# Shaping a minibinder for HK97 gp6

How can a small helical protein cover a nonpolar surface while accommodating the charged and polar groups around it? That is the problem posed by this site on gp6, the head completion protein of Enterobacteria phage HK97.

The target sequence is: MAIDVLDVISLSLFKQQIEFEEDDRDELITLYAQAAFDYCMRWCDEPAWKVAADIPAAVKGAVLLVFADMFEHRTAQSEVQLYENAAAERMMFIHRNWRGKAESEEGS

The starting binder, 63 residues folded into two helices, is: SREKRRMRQELLDSANARLAELQDRIFEVAREGGDDAPEIIASLQAQMETVGTNFYEGLEAIA

In silico complex, binder last:
């Protein structure tokens, strides 16, 4: 059963992160929010997280950073994008399920 | 607002600097491999968790 991102983090918080106060793009914003959440869930690969309440706050911080990255820089990478991605990965690192990650370059 | 943007940027910069410092410490402890390494690394990871939690809660407070 998939976790709905808006049960984890409010839409208003996602909108505050990108400073978008209007309501005419809520569907698009939700699409990016779900994509960022799914990315972080795949990155952590933690089977114990089954409901919204299971998601650690540090991981939610990472979701907001990845979301802002996807929304603001969706066509090109930049130094700002690389900076925010590194912070997100550090926030999630201790929550990553490393079982079966044989080819991963961990610890960097 | 520009004030909230500055507050979020300061929060991110502070969290990221602390996380980078803690990650560097973990790397050094792991390389040295002393008898206490697992316990020290667990403590450093707990500090990283706290930094990440405070970052998220800080973003909520600004919103």

Every structure and every effect on binding described here is computed, not measured. Each candidate is made from the best design so far, called the reference, and compared with it. All changes are in the binder.

1. How would you describe the impact of Arg5→Asn and Asn16→Val on binding? Negligible, by prediction, so the starting design remains the reference. On the first helix, Asn5 still rests against target Glu19 but cannot keep arginine's salt bridge, and binder Arg8 loses its bridge too. Val16 gives up a hydrogen bond to target Arg90 and contact with target Tyr83. New packing elsewhere, including binder Leu19 against target Ala87, may compensate.

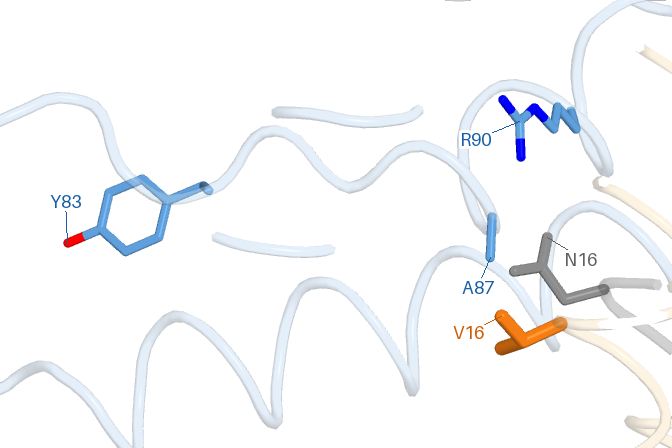
Asn16→Val near target Tyr83, Ala87 and Arg90, with the old side chain gray, the new one orange and target residues blue. Dashes in these pictures mark polar contacts in a single prediction; the text counts only contacts that most of the models share.

2. Is a candidate with Leu12→Val and Tyr56→Gln likely to gain or lose affinity? It is predicted to lose a great deal, and the reference stays. Leu12, on the first helix, lies against target Leu65 and Tyr83. Tyr56, on the second, fills a pocket formed by target Ile9, Leu13, Ala57, Lys60, Gly61 and Leu64. The candidate cannot be placed reliably on the target. Lost nonpolar bulk is a plausible cause, though the two changes cannot be separated.

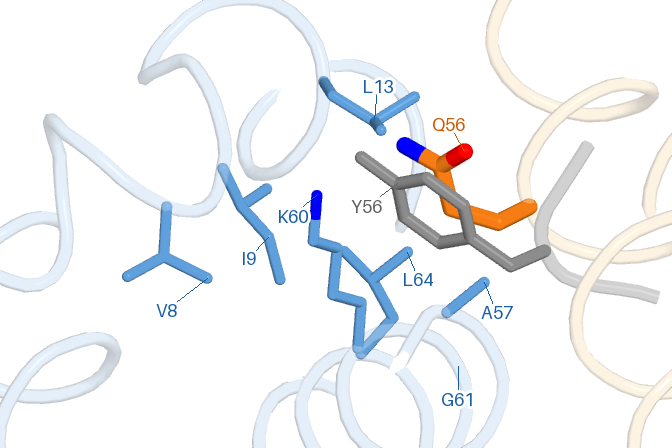
Tyr56→Gln among target Ile9, Leu13, Ala57, Lys60, Gly61 and Leu64.

3. Do Lys4→Thr and Tyr56→Thr make this a better or a worse binder? A worse one, as modelled, and neither is kept. Lys4, which only grazes target Gln16, gives way to a threonine that hydrogen-bonds to target Glu19. Thr56 bonds to the target backbone at Ala57 and Gly61 but loses the ring's broad packing. These and other new hydrogen bonds apparently cannot replace a filled pocket.

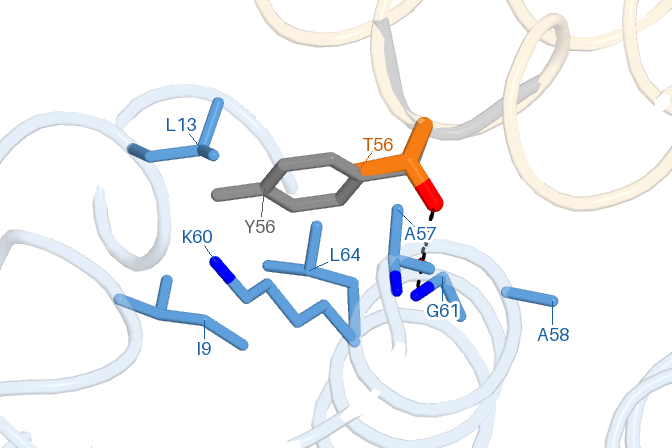
Tyr56→Thr with target Ile9, Leu13, Ala57, Lys60, Gly61 and Leu64.

4. Is Gln45→Ser affinity-enhancing, affinity-reducing or neutral? It is predicted to be affinity-enhancing, and this candidate becomes the reference. Gln45, on the second helix, leans on target Ile94, which serine scarcely reaches. Meanwhile binder Phe27 gains contact with target Phe93. Shortening a polar side chain beside this hydrophobic patch may let the two aromatic residues meet.

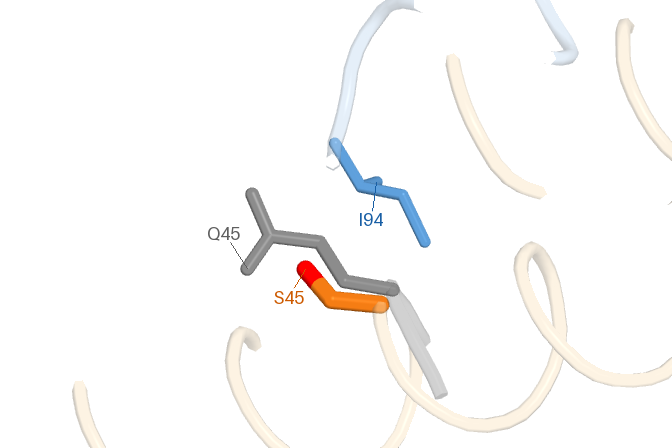
Gln45→Ser beside target Ile94.

5. Which binds more tightly, the reference or a candidate with Ala20→Asp and Ser45→Arg? The reference, by a wide predicted margin. Asp20, on the first helix, replaces simple packing with a salt bridge to target Arg90, while binder Asn16 and Leu19 lose their hold on that arginine. Arg45 stretches across target Phe93 and Ile94. The cost may lie in disturbing the contacts around target Arg90, in bringing a bulky charge to a hydrophobic patch, or in both.

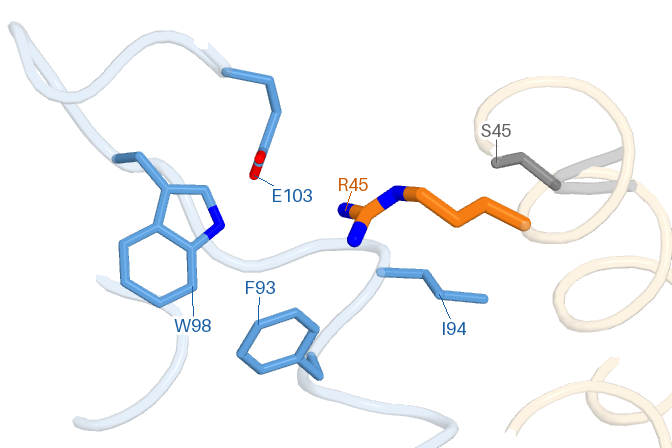
Ser45→Arg with target Phe93, Ile94, Trp98 and Glu103.

6. Is complex formation favored or disfavored by Thr53→Met? Slightly disfavored in the prediction, so threonine stays. Either side chain at this second-helix position sits against target Ala57, and methionine's extra length finds no new partner. Elsewhere, binder Arg5 loses packing against target Glu19 and binder Phe27 reaches target Gly107. These shifts do not clearly explain the small decline.

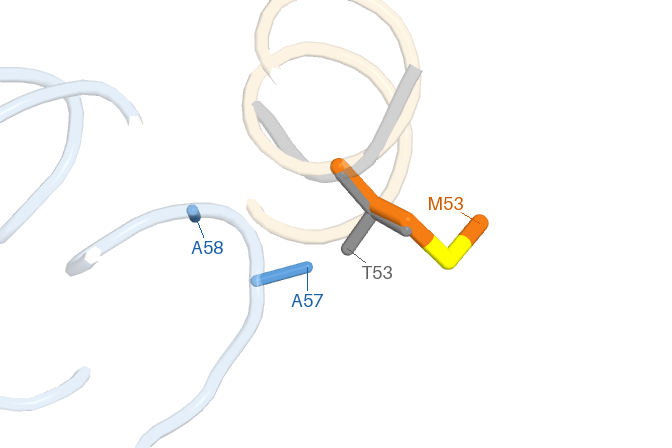
Thr53→Met beside target Ala57 and Ala58.

7. What impact do Asn16→Asp and Gln23→Met have on binding? A negative one is predicted, and the reference is unchanged. Asp16 stays against target Ala87 and turns a hydrogen bond with target Arg90 into a salt bridge. Two turns along the helix, Met23 trades glutamine's hydrogen bond to that arginine for packing against it and target Phe93. Binder Tyr56 also slips away from target Ile9. Both changes look chemically reasonable, and this pair alone cannot show which is costly.

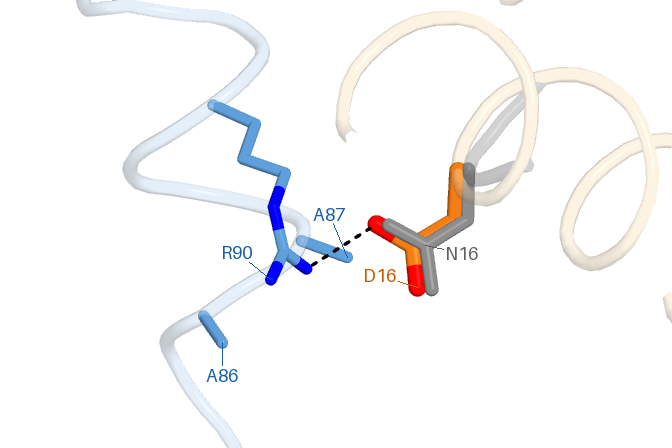
Asn16→Asp with target Ala86, Ala87 and Arg90.

8. Would Thr53→Asn with Phe55→Tyr gain or lose affinity? The pair is expected to lose affinity and is dropped. Asn53 keeps contact with target Ala57 and adds a hydrogen bond to the backbone of target Ala58. Tyr55 meets target Gly61, Leu65 and Met91 as phenylalanine does, but its hydroxyl may be poorly suited to that nonpolar setting. Binder Leu59 also loses contact with target Leu64, which could contribute.

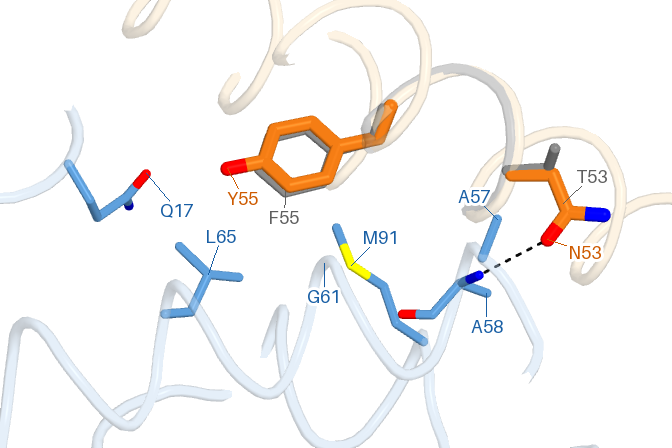
Phe55→Tyr and Thr53→Asn with target Gln17, Ala57, Ala58, Gly61, Leu65 and Met91.

9. Is the binder better or worse with Lys4→Ser and Tyr56→Asp? Far worse, by prediction, so the reference stands. No dependable bound arrangement emerges, leaving the new contacts unknown. Since Lys4 hardly meets the target, the likelier cause is position 56, where a short, charged side chain would have to shed water to enter a largely nonpolar pocket.

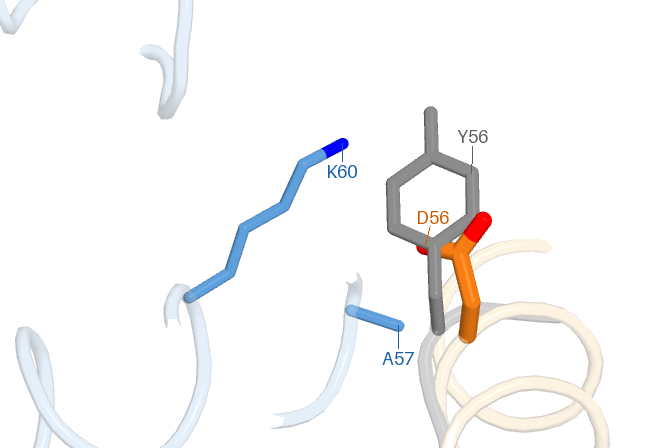
Tyr56→Asp near target Ala57 and Lys60, with the old binder laid onto the new pose.

10. Would you classify Ser1→Thr with Arg8→Lys as enhancing, reducing or neutral for affinity? Reducing, as computed, and neither is retained. At the binder's tip, either residue at position 1 only brushes target Glu19. Lys8 keeps the salt bridge to that glutamate and adds hydrogen bonds to the target backbone at Gln16 and Gln17, but loses arginine's packing. Binder Arg5, Phe27 and Tyr56 each lose some packing too, suggesting that preserving charge need not preserve fit.

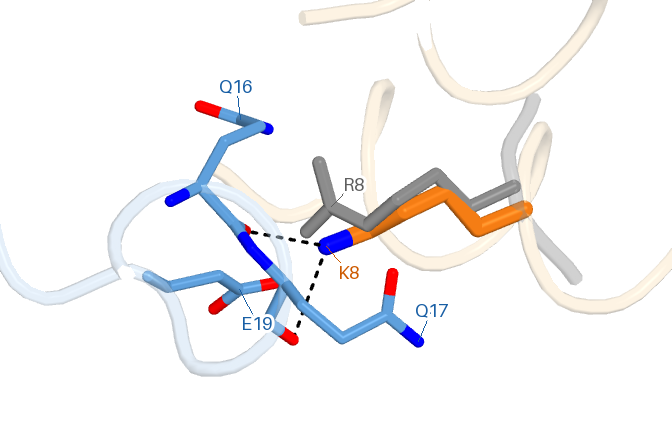
Arg8→Lys with target Gln16, Gln17 and Glu19.

11. Which holds the target more tightly, a candidate with Gln23→Met and Tyr56→Phe, or the reference? The reference is predicted to, and it stays. Phe56 preserves all of tyrosine's pocket contacts, while Met23 again exchanges a hydrogen bond to target Arg90 for packing on target Arg90 and Phe93. Suspicion falls on Met23, now shared by two poorer candidates, although neither tests it alone.

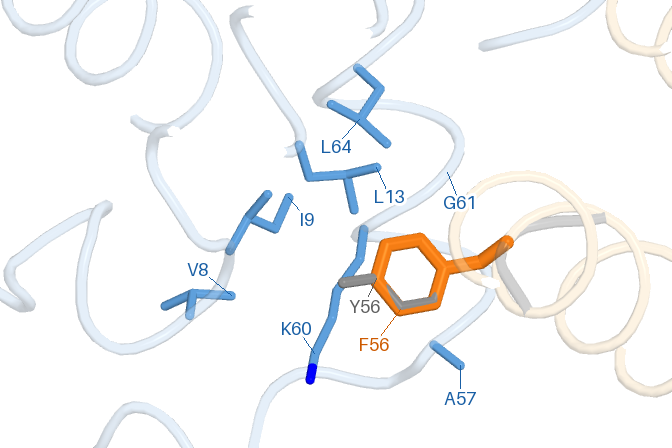
Tyr56→Phe among target Ile9, Leu13, Ala57, Lys60, Gly61 and Leu64.

12. Do Asn16→Asp and Glu49→Ala favor or disfavor complex formation? They favor it in the prediction, and both join Ser45 in the new reference. Asp16 again converts the hydrogen bond with target Arg90 into a salt bridge. On the second helix, Glu49 presses against target Ile94 and His95, which alanine only skims. The gain may come from the new charge pair, from removing a carboxylate beside a hydrophobic residue, or from both. It also adds to the suspicion of Met23 in candidate 7.

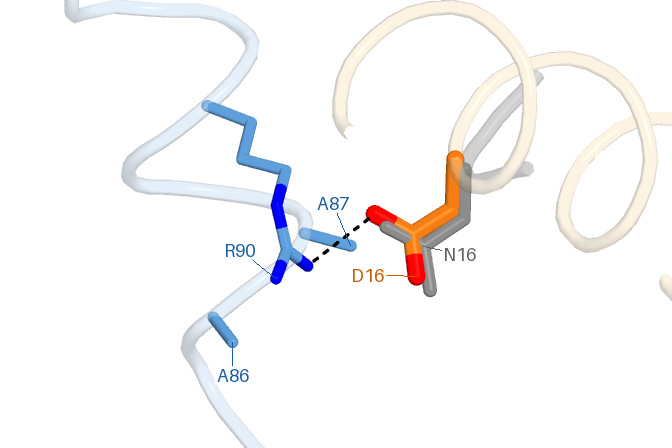
Asn16→Asp beside target Ala86, Ala87 and Arg90.

13. How would you describe the effect of Tyr56→Gln alone on binding? Strongly negative, as modelled, and the change is discarded. Glutamine keeps contact with target Ala57 and Lys60 and hydrogen-bonds to the backbone of target Gly61, but no longer reaches target Leu13 or Leu64. This isolates position 56 and supports the inference that its nonpolar packing matters more than an added hydrogen bond.

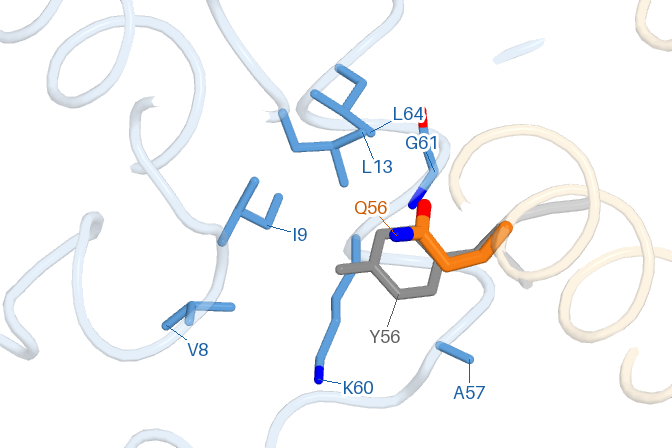
Tyr56→Gln with target Ile9, Leu13, Ala57, Lys60, Gly61 and Leu64.

14. Is affinity likely to rise or fall with Ala15→Ser and Tyr56→Phe? It is predicted to rise slightly, and both are carried forward. On the first helix, Ala15 just grazes target Met91, and serine makes no consistent target contact. Phe56 keeps the pocket contacts and reaches target Ile9, which tyrosine misses in the current reference. The hydroxyl therefore seems dispensable, although the small gain cannot be assigned to either change.

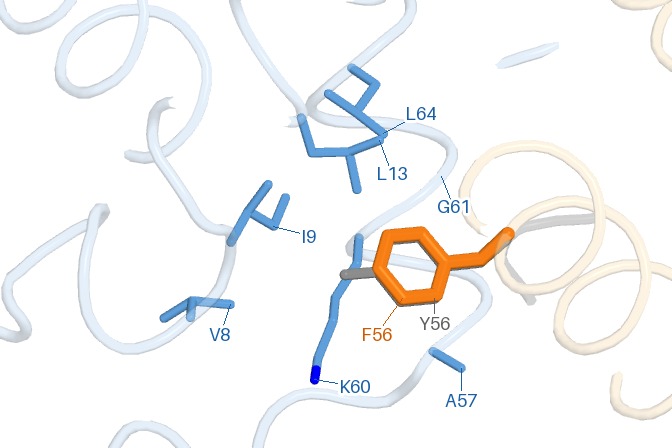
Tyr56→Phe with target Ile9, Leu13, Ala57, Lys60, Gly61 and Leu64.

The best design overall is candidate 14, which carries Ala15→Ser, Asn16→Asp, Gln45→Ser, Glu49→Ala and Tyr56→Phe. It is predicted to bind far better than the starting design, and its interface is modelled with confidence.

Its sequence is: SREKRRMRQELLDSSDARLAELQDRIFEVAREGGDDAPEIIASLSAQMATVGTNFFEGLEAIA

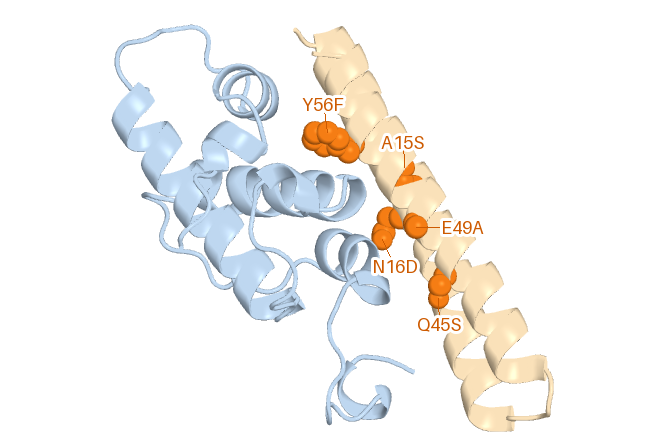
The final complex, with the target pale blue, the binder pale orange and the side chains that differ from the start as orange spheres.

What does this target want from a binder? Most clearly, the predictions favor an aromatic ring at binder position 56, in the pocket lined by target Ile9, Leu13 and Leu64. Phenylalanine and tyrosine both serve, whereas every candidate with glutamine, threonine or aspartate there fares worse. Binder Leu12, Leu19, Phe55 and Leu59 extend this nonpolar face. At target Phe93 and Ile94, the favored design packs binder Phe27 and Met48 against the patch and keeps positions 45 and 49 small and uncharged, though only Ser45 is supported by a single change.

Around this core, the predictions favor keeping binder Arg5 and Arg8 opposite target Glu19, and placing Asp16, in company with Ala49, opposite target Arg90. They weigh mildly against binder Met53 and, on the less certain evidence of paired changes, against Lys8, Asp20, Met23, Arg45 and Tyr55. Above all, they discourage giving up the ring's packing for extra hydrogen bonds.